A protein surface that mixes exposed greasy side chains with polar groups poses a double problem: a binder must shield the former from water while replacing the hydrogen bonds it strips from the latter. Here that surface spans a helix and nearby loops of a phosphate ABC transporter substrate-binding protein from Glaciecola sp., and the binder is a nanobody.

Target sequence: MPLVLAVHQDNEISSLDKKDVIDIYMGRYSTFPNGQIAKPVDFPTNSIERTTFYQALVGKTERKINAYWSRLLFSGRATPPLEASSKQAVIDLLGESTLIYIHKGDITKEMKIVYQL

Starting nanobody: QVQLVESGGGLVQAGGSLRLSCAASGITFRNNLLAWYRQDPGKQRALVARIYNPYIIDYDDSVKGRFTISRDNAKNTVHLQMNSLKPEDTAVYYCNALLPYEGVNYWGQGTQVTVSS

This is the structural model for those sequences.
Amino acid sequence: MPLVLAVHQDNEISSLDKKDVIDIYMGRYSTFPNGQIAKPVDFPTNSIERTTFYQALVGKTERKINAYWSRLLFSGRATPPLEASSKQAVIDLLGESTLIYIHKGDITKEMKIVYQL
Amino acid sequence: QVQLVESGGGLVQAGGSLRLSCAASGITFRNNLLAWYRQDPGKQRALVARIYNPYIIDYDDSVKGRFTISRDNAKNTVHLQMNSLKPEDTAVYYCNALLPYEGVNYWGQGTQVTVSS
């Protein structure tokens, strides 16, 4: 099943392009294109969803993503995505400001797809 | 209501080992930057080690290869394994949690480590 990016159904954002998703997840921007706060959510470390996501989004292993964040986090330049403890926690974190990735088959009525990987 | 409590300090001979532990109540450690600092009398607190997840870890050069920081999110704890201790490691060791989205730091009360020659 392909991964999709989703926001809460009530979020004003209806679509993102790949650059927007990269910019938010890699900490280059803390907002959606409309200026509203964006809080990206990650699946647990070493989960298949997280590994698949970063490979599809930026062509990088999780190890390379961790190295990237080691430099940015410790310099105080950006904050990594919020790591959820489980798939259910990703679903439960869905709120007015969150951006999640999830398998298309796991989309709920509360979610609105904004980008397909 | 937030409380960090250190334990595991004490007196040890040079070359020996100690394991410091820090337990939190009132906050959940997940998604927080956790650290150990130490303070010599008359000096400011100095970073010893910090951890975001098992793959994003930073050590002061003076302790690399001798100290290991780890965290257990399920038990809400962070630990510092200190091996090959030297008299210059003598200090009060403090647990620190930084909540990056809130910009708030919490500190423990400190635990004394004394390394005798």
């Amino acid at each position: 099943m392909p991964l999709v990016l989703a926001v809460h159904q009530d979020n004003e954002i209806s679509s993102l392009d790949k650059k927007d998703v990269i910019d938010i997840y890699m900490g280059r921007y803390s907002t959606f294109p409309n200026g509203q706060i964006a809080k990206p959510v990650d699946f647990p470390t070493n989960s298949i969803e997280r590994t698949t996501f970063y490979q599809a989004l930026v062509g990088k292993t999780e190890r390379k993503i961790n190295a990237y964040w080691s430099r940015l986090l410790f310099s105080g330049r950006a904050t990594p995505p919020l790591e959820a403890s489980s798939k259910q926690a990703v679903i439960d974190l869905l709120g007015e400001s969150t951006l999640i990735y999830i398998h298309k088959g796991d989309i709920t009525k509360e979610m609105k797809i904004v980008y397909q990987l | 209501q937030v409380q960090l409590v250190e334990s595991g300090g004490g007196l040890v001979q040079a070359g020996g080992s100690l394991r410091l532990s820090c337990a939190a109540s009132g906050i959940t450690f997940r998604n927080n930057l956790l650290a150990w600092y130490r303070q010599d009398p008359g000096k400011q607190r100095a970073l010893v080690a910090r951890i975001y997840n098992p793959y994003i870890i930073d050590y002061d050069d003076s302790v690399k290869g001798r100290f290991t920081i780890s965290r257990d999110n399920a038990k809400n704890t962070v630990h510092l394994q200190m091996n090959s201790l030297k008299p210059e490691d003598t200090a009060v060791y403090y647990c620190n949690a930084l909540l990056p989205y809130e910009g708030v730091n919490y500190w423990g009360q400190g635990t004394q480590v004394t390394v005798s020659s």

All structures and binding effects here are computed, and only experiments could confirm them. Numbering runs sequentially along each chain rather than by an antibody scheme. Mutations are always in the nanobody, mostly in or beside its binding loops, CDR1 to CDR3. Each round is compared with the reference, the best design so far.

## Round 1

In what direction, if any, would tyrosine 52 to glutamine move predicted binding?

Result: It stays about level, so the reference stands. In CDR2, Tyr52 rests against target Leu73 and Pro80. Glutamine keeps Pro80, loses Leu73 and hydrogen-bonds to the target's Pro81 backbone. The pose shifts, and binder Arg50 takes up Leu73, so gains and losses may cancel.

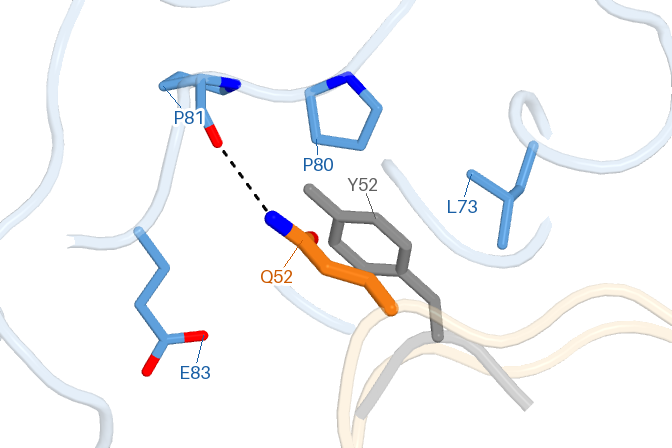
Tyrosine 52 to glutamine near target Leu73, Pro80 and Pro81, with the old side chain gray, the new one orange and target residues blue. Here and below, any dashes link polar atoms that lie close in one sampled model; the text counts only contacts that most of the models share.

## Round 2

Is the tyrosine 101 to arginine variant predicted to be the better binder?

Result: Yes, far better, and it becomes the reference. Both CDR3 residues touch target Thr79 and Leu82 and hydrogen-bond to the Pro80 backbone, so the contacts do not explain the gain. Arginine's flexible, charged arm may simply suit that backbone better.

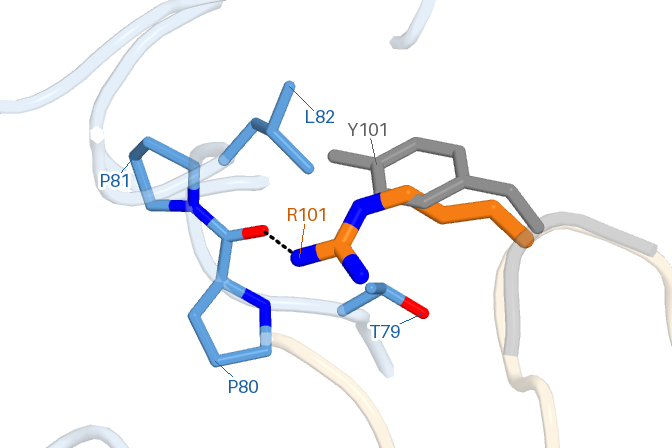
Tyrosine 101 to arginine beside target Thr79, Pro80 and Leu82.

## Round 3

If you tried proline 100 to leucine, what would you anticipate for binding?

Result: A predicted improvement, which is carried forward. Pro100 in CDR3 meets only target Thr79, while leucine also reaches Leu73. Covering that hydrophobic side chain probably outweighs binder Arg101 losing touch with Thr79.

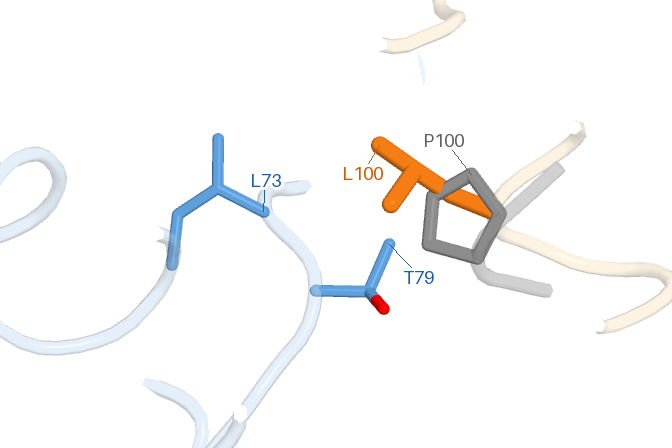
Proline 100 to leucine beside target Leu73 and Thr79.

## Round 4

Which way would binding move with threonine 28 to isoleucine, asparagine 53 to glycine, aspartate 58 to tyrosine and arginine 101 to tyrosine?

Result: Sharply downward in the prediction, with no reliable docking. Binder Thr28 and Asn53 have little or no target contact, whereas Asp58 touches target Phe74. Undoing round 2 probably hurts, but the mutations cannot be separated.

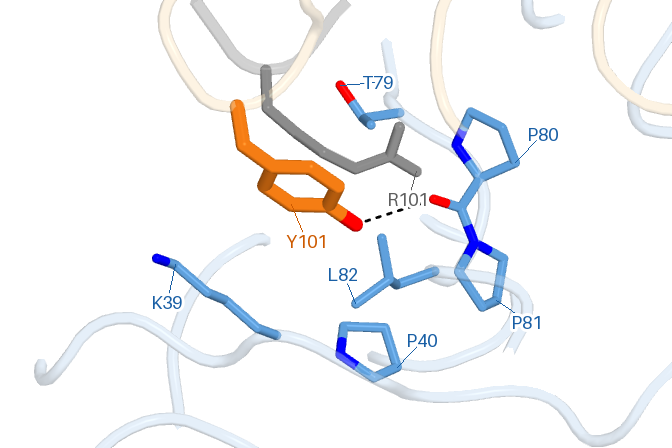
Arginine 101 to tyrosine near target Thr79, Pro80 and Leu82.

## Round 5

Is arginine 101 to phenylalanine predicted to give a better binder?

Result: No, a worse one. The ring keeps target Leu82 but cannot hydrogen-bond to the Pro80 backbone. Since tyrosine makes that bond and still trails arginine, the bond is probably only part of arginine's advantage.

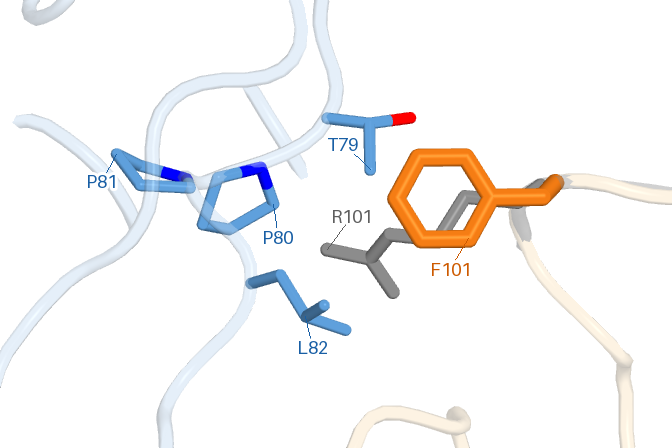
Arginine 101 to phenylalanine beside target Pro80 and Leu82.

## Round 6

What would you anticipate from asparagine 31 to serine?

Result: A decline in predicted binding. In CDR1, serine retains the contact with target Leu82 and the bond to the Glu83 backbone, but no longer nestles against Glu83. The shorter side chain may cover too little, despite new contacts by binder Arg30 and Tyr52.

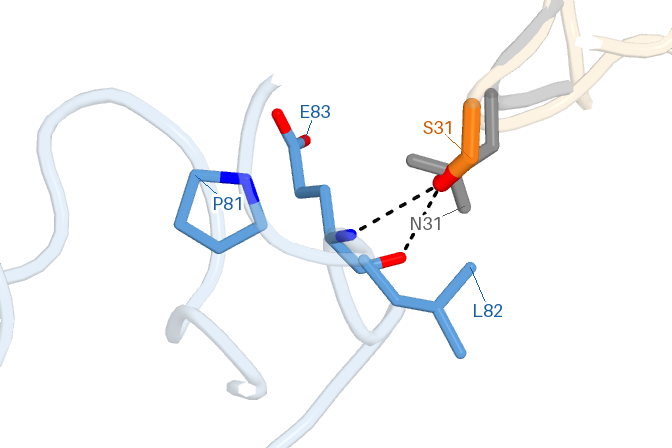
Asparagine 31 to serine beside target Leu82 and Glu83.

## Round 7

Where would arginine 30 to alanine, leucine 33 to tyrosine, arginine 50 to isoleucine and tyrosine 52 to phenylalanine send binding?

Result: Far downward, as modelled, and no dependable complex emerges. Binder Arg50 in CDR2 lies against target Phe74 and hydrogen-bonds to its backbone, which isoleucine's side chain cannot do. That is one possible cause among several.

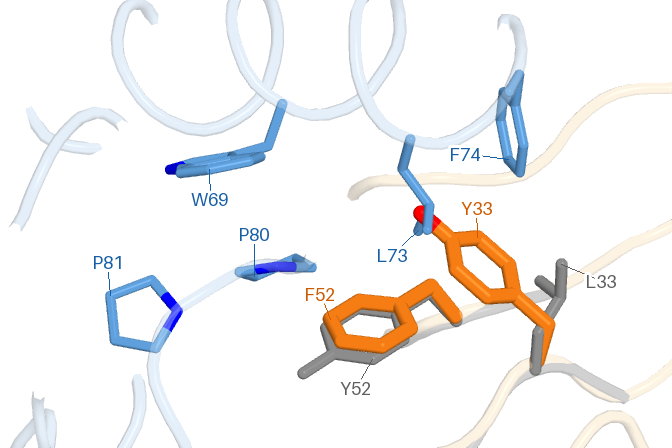
Leucine 33 to tyrosine and tyrosine 52 to phenylalanine, overlaid on the reference pose near target Leu73, Phe74 and Pro80.

## Round 8

Is a variant with asparagine 32 to lysine, tyrosine 52 to phenylalanine, proline 54 to glutamate and isoleucine 56 to leucine predicted to bind better?

Result: Yes, and the whole set enters the reference. In CDR2, Leu56 keeps isoleucine's contacts with target Asn66, Ser70 and Phe74 and adds Trp69 and Leu73, suggesting a closer fit to the helix. Phe52 keeps tyrosine's partners, while Lys32 makes no lasting contact.

Binder Glu54 gains a hydrogen bond to target Thr45, though it sits near the like-charged Glu83. Binder Asn53 now bonds to Glu83, and Leu33 meets target Leu73. No single mutation can take the credit.

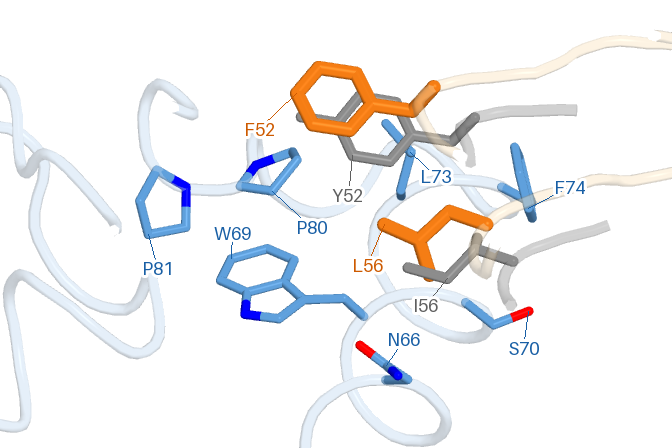
Isoleucine 56 to leucine and tyrosine 52 to phenylalanine beside target Trp69, Leu73, Phe74 and Pro80.

## Round 9

If you tried arginine 50 to phenylalanine, what outcome would you expect?

Result: A steep predicted decline, leaving no credible binding mode. A ring could in principle stack on target Phe74, but it cannot replace arginine's hydrogen bond to that residue's backbone.

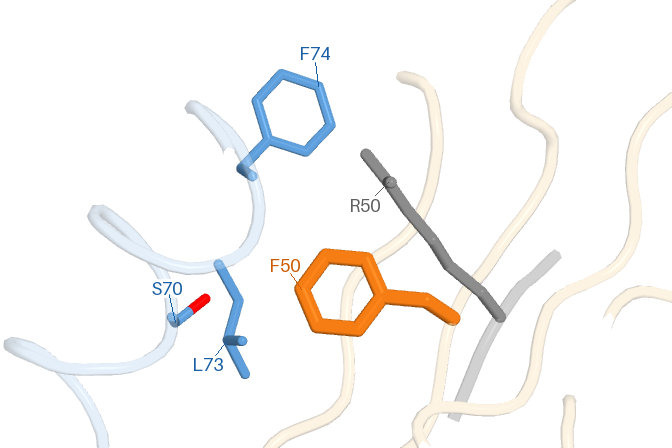
Arginine 50 to phenylalanine near target Ser70, Leu73 and Phe74.

## Round 10

In what direction, if any, would arginine 101 to serine move predicted binding?

Result: Downward. Arginine spans target Thr79 and Leu82 and bonds to the Pro80 backbone, while serine holds no stable contact. Polarity without reach appears insufficient.

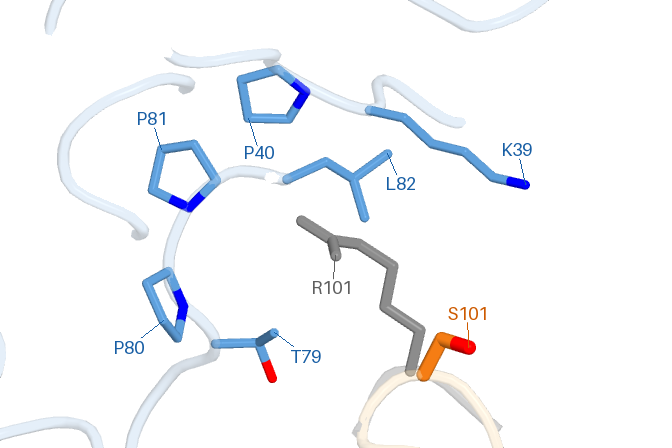
Arginine 101 to serine near target Thr79, Pro80 and Leu82.

## Round 11

Are arginine 30 to glycine, arginine 50 to serine, tyrosine 55 to leucine and leucine 56 to serine together predicted to improve binding?

Result: No, the variant is far worse and cannot be placed reliably. Every side chain shrinks. This puts at risk Arg30's contact with target Ser85, Tyr55's bond to target Asn46, and the hold of Arg50 and Leu56 on the helix.

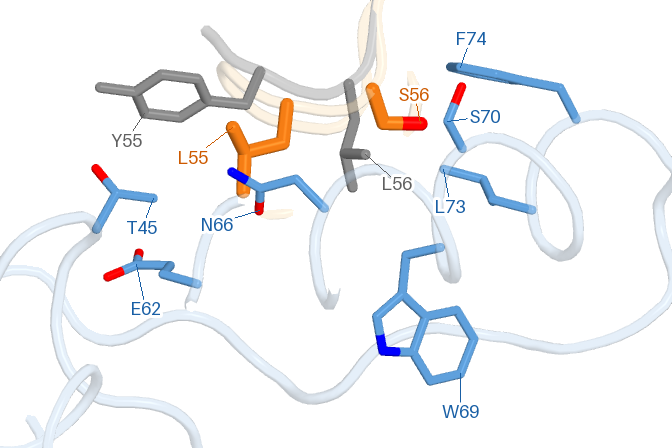
Leucine 56 to serine and tyrosine 55 to leucine, overlaid on the reference pose near target Thr45, Asn66 and Phe74.

## Round 12

What would you anticipate from phenylalanine 52 to leucine, tyrosine 55 to methionine, aspartate 58 to proline and leucine 100 to arginine?

Result: A large predicted decline, with the docking uncertain. Arg100 would bring charge beside the greasy target Leu73, Met55 lacks tyrosine's hydroxyl, and Pro58 could distort the binder's backbone. Any of these might contribute.

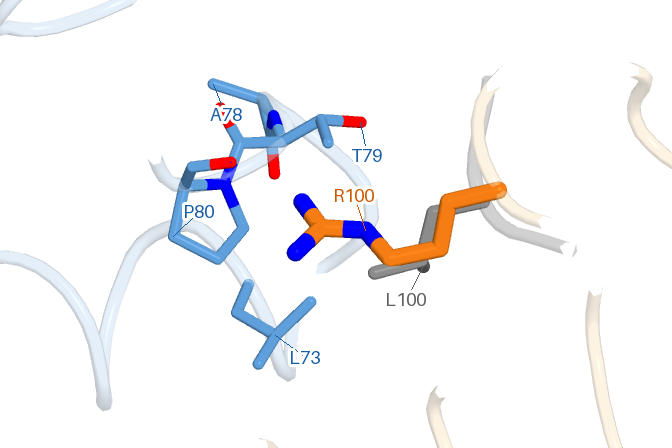
Leucine 100 to arginine, overlaid on the reference pose near target Leu73 and Thr79.

## Round 13

Which way, if any, would arginine 50 to serine move predicted binding?

Result: Steeply downward, with no trustworthy pose. Serine can donate a hydrogen bond but is probably too short to reach target Phe74 as arginine does. This mutation alone could account for round 11.

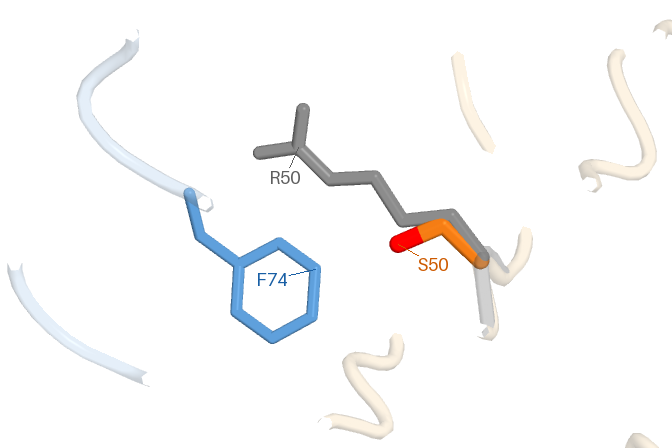
Arginine 50 to serine, overlaid on the reference pose near target Phe74.

## Round 14

Is a variant with asparagine 31 to threonine, phenylalanine 52 to proline, asparagine 53 to phenylalanine and isoleucine 57 to arginine predicted to bind better?

Result: No, far worse, and its placement is unresolved. Binder Asn31 and Asn53 both hydrogen-bond to target Glu83, a role closed to Phe53's ring, and Pro52 may reshape CDR2. Ile57 only grazes target Phe74. The blame cannot be apportioned.

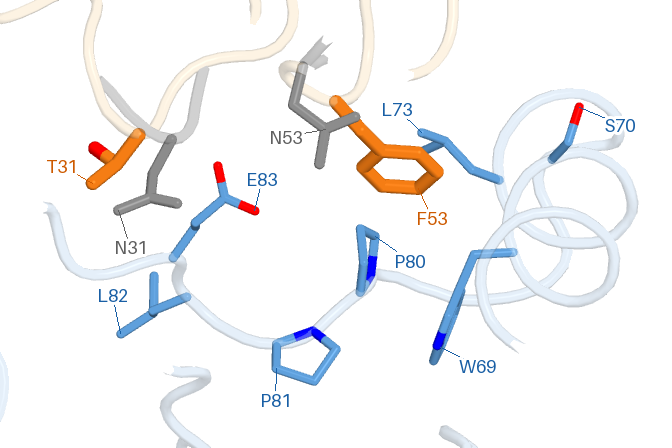
Asparagine 53 to phenylalanine and asparagine 31 to threonine, overlaid on the reference pose near target Leu82 and Glu83.

## Round 15

If you tried leucine 100 to valine, what would you anticipate?

Result: A large decline in predicted binding. Valine keeps target Thr79 but falls short of Leu73, as proline does. Hydrophobic character apparently needs enough length here.

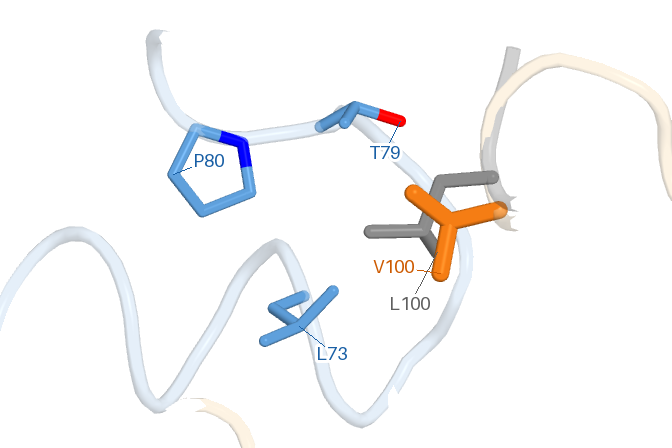
Leucine 100 to valine beside target Leu73 and Thr79.

## Round 16

In what direction, if any, would leucine 33 to tyrosine move predicted binding?

Result: Far downward, with no convincing complex. Leu33 in CDR1 sits against target Leu73, where a bulky ring may crowd the interface. This mutation may also contribute to round 7.

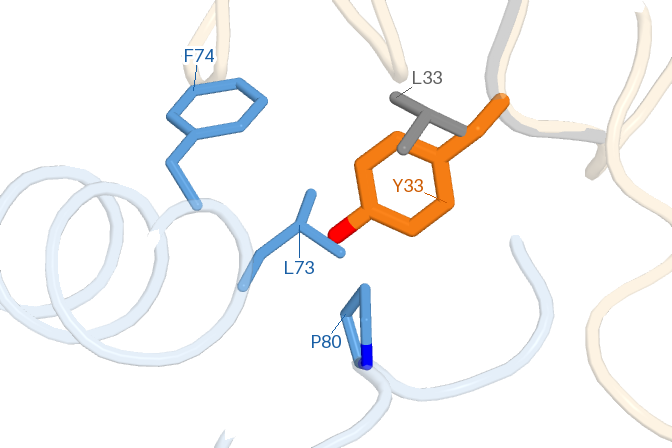
Leucine 33 to tyrosine, overlaid on the reference pose near target Leu73 and Phe74.

## Round 17

Are leucine 33 to tyrosine, phenylalanine 52 to tyrosine, isoleucine 57 to aspartate and aspartate 58 to glutamate together predicted to improve binding?

Result: No, the variant is far worse and lacks a settled pose. Tyr33, replacing a contact with target Leu73, is enough for that in round 16. The accompanying mutations do not rescue it, and their own effects remain unknown.

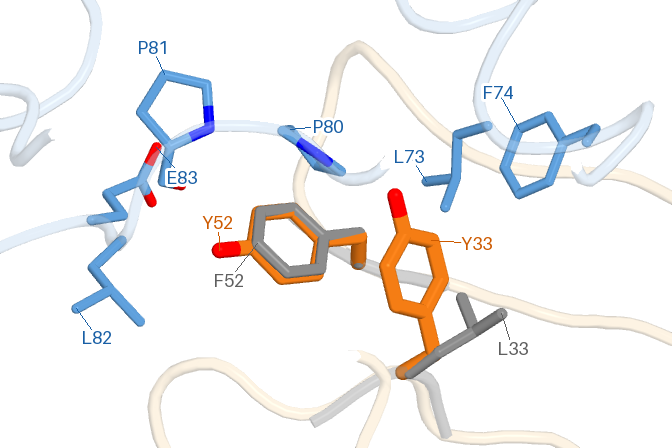
Phenylalanine 52 to tyrosine and leucine 33 to tyrosine, overlaid on the reference pose near target Leu73, Phe74 and Pro80.

## Round 18

What outcome would you anticipate from arginine 50 to isoleucine?

Result: A severe predicted decline, without reliable docking. Aromatic, small polar and aliphatic replacements all fare alike, suggesting that target Phe74 calls for arginine's combination of reach and hydrogen bonding.

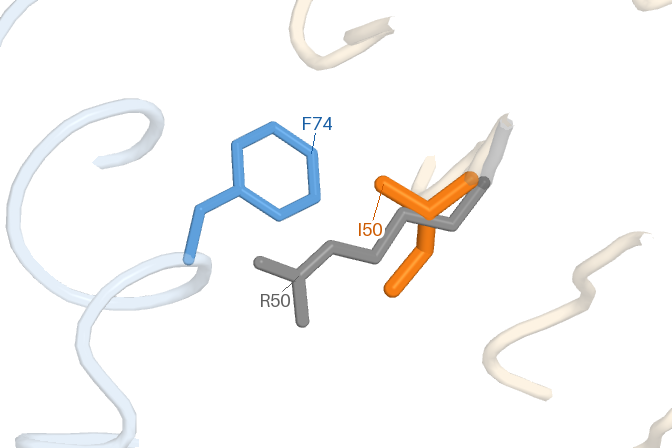
Arginine 50 to isoleucine, overlaid on the reference pose near target Phe74.

## What the predictions favor

The best design is the round 8 variant, which also carries Arg101 and Leu100. It is predicted to bind far better than the start, through a confidently modelled interface.

Final nanobody: QVQLVESGGGLVQAGGSLRLSCAASGITFRNKLLAWYRQDPGKQRALVARIFNEYLIDYDDSVKGRFTISRDNAKNTVHLQMNSLKPEDTAVYYCNALLLREGVNYWGQGTQVTVSS

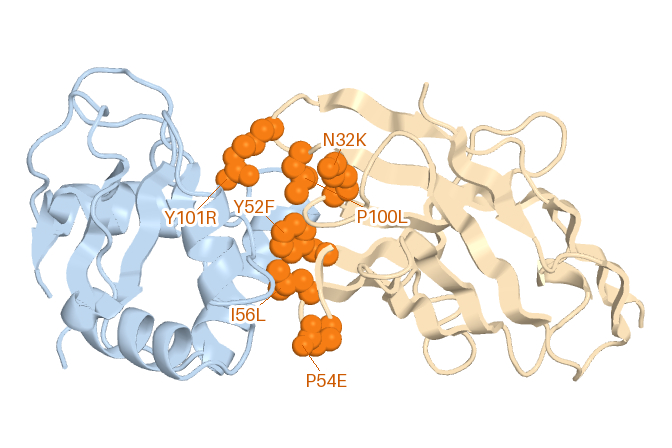
The final complex, with the target pale blue, the binder pale orange and side chains that differ from the start as orange spheres.

The predictions favor fitted hydrophobic cover around target Leu73 and Phe74, supplied by binder Leu33, Leu100, Phe52 and Leu56. The evidence is firmest for the leucines at 33 and 100, since position 52 tolerates glutamine in the starting design and Leu56 arrives with other mutations.

Around this patch, they favor side chains that both lie against the target and bond to its backbone: binder Arg50 at Phe74, Arg101 at Pro80 and Asn31 at Glu83. Binder Asn53, Glu54 and Tyr55 add polar contacts whose individual worth is untested.

The changes to avoid, as modelled, are replacing either of those arginines, shortening the side chain at 31 or 100, and putting a bulky ring at 33.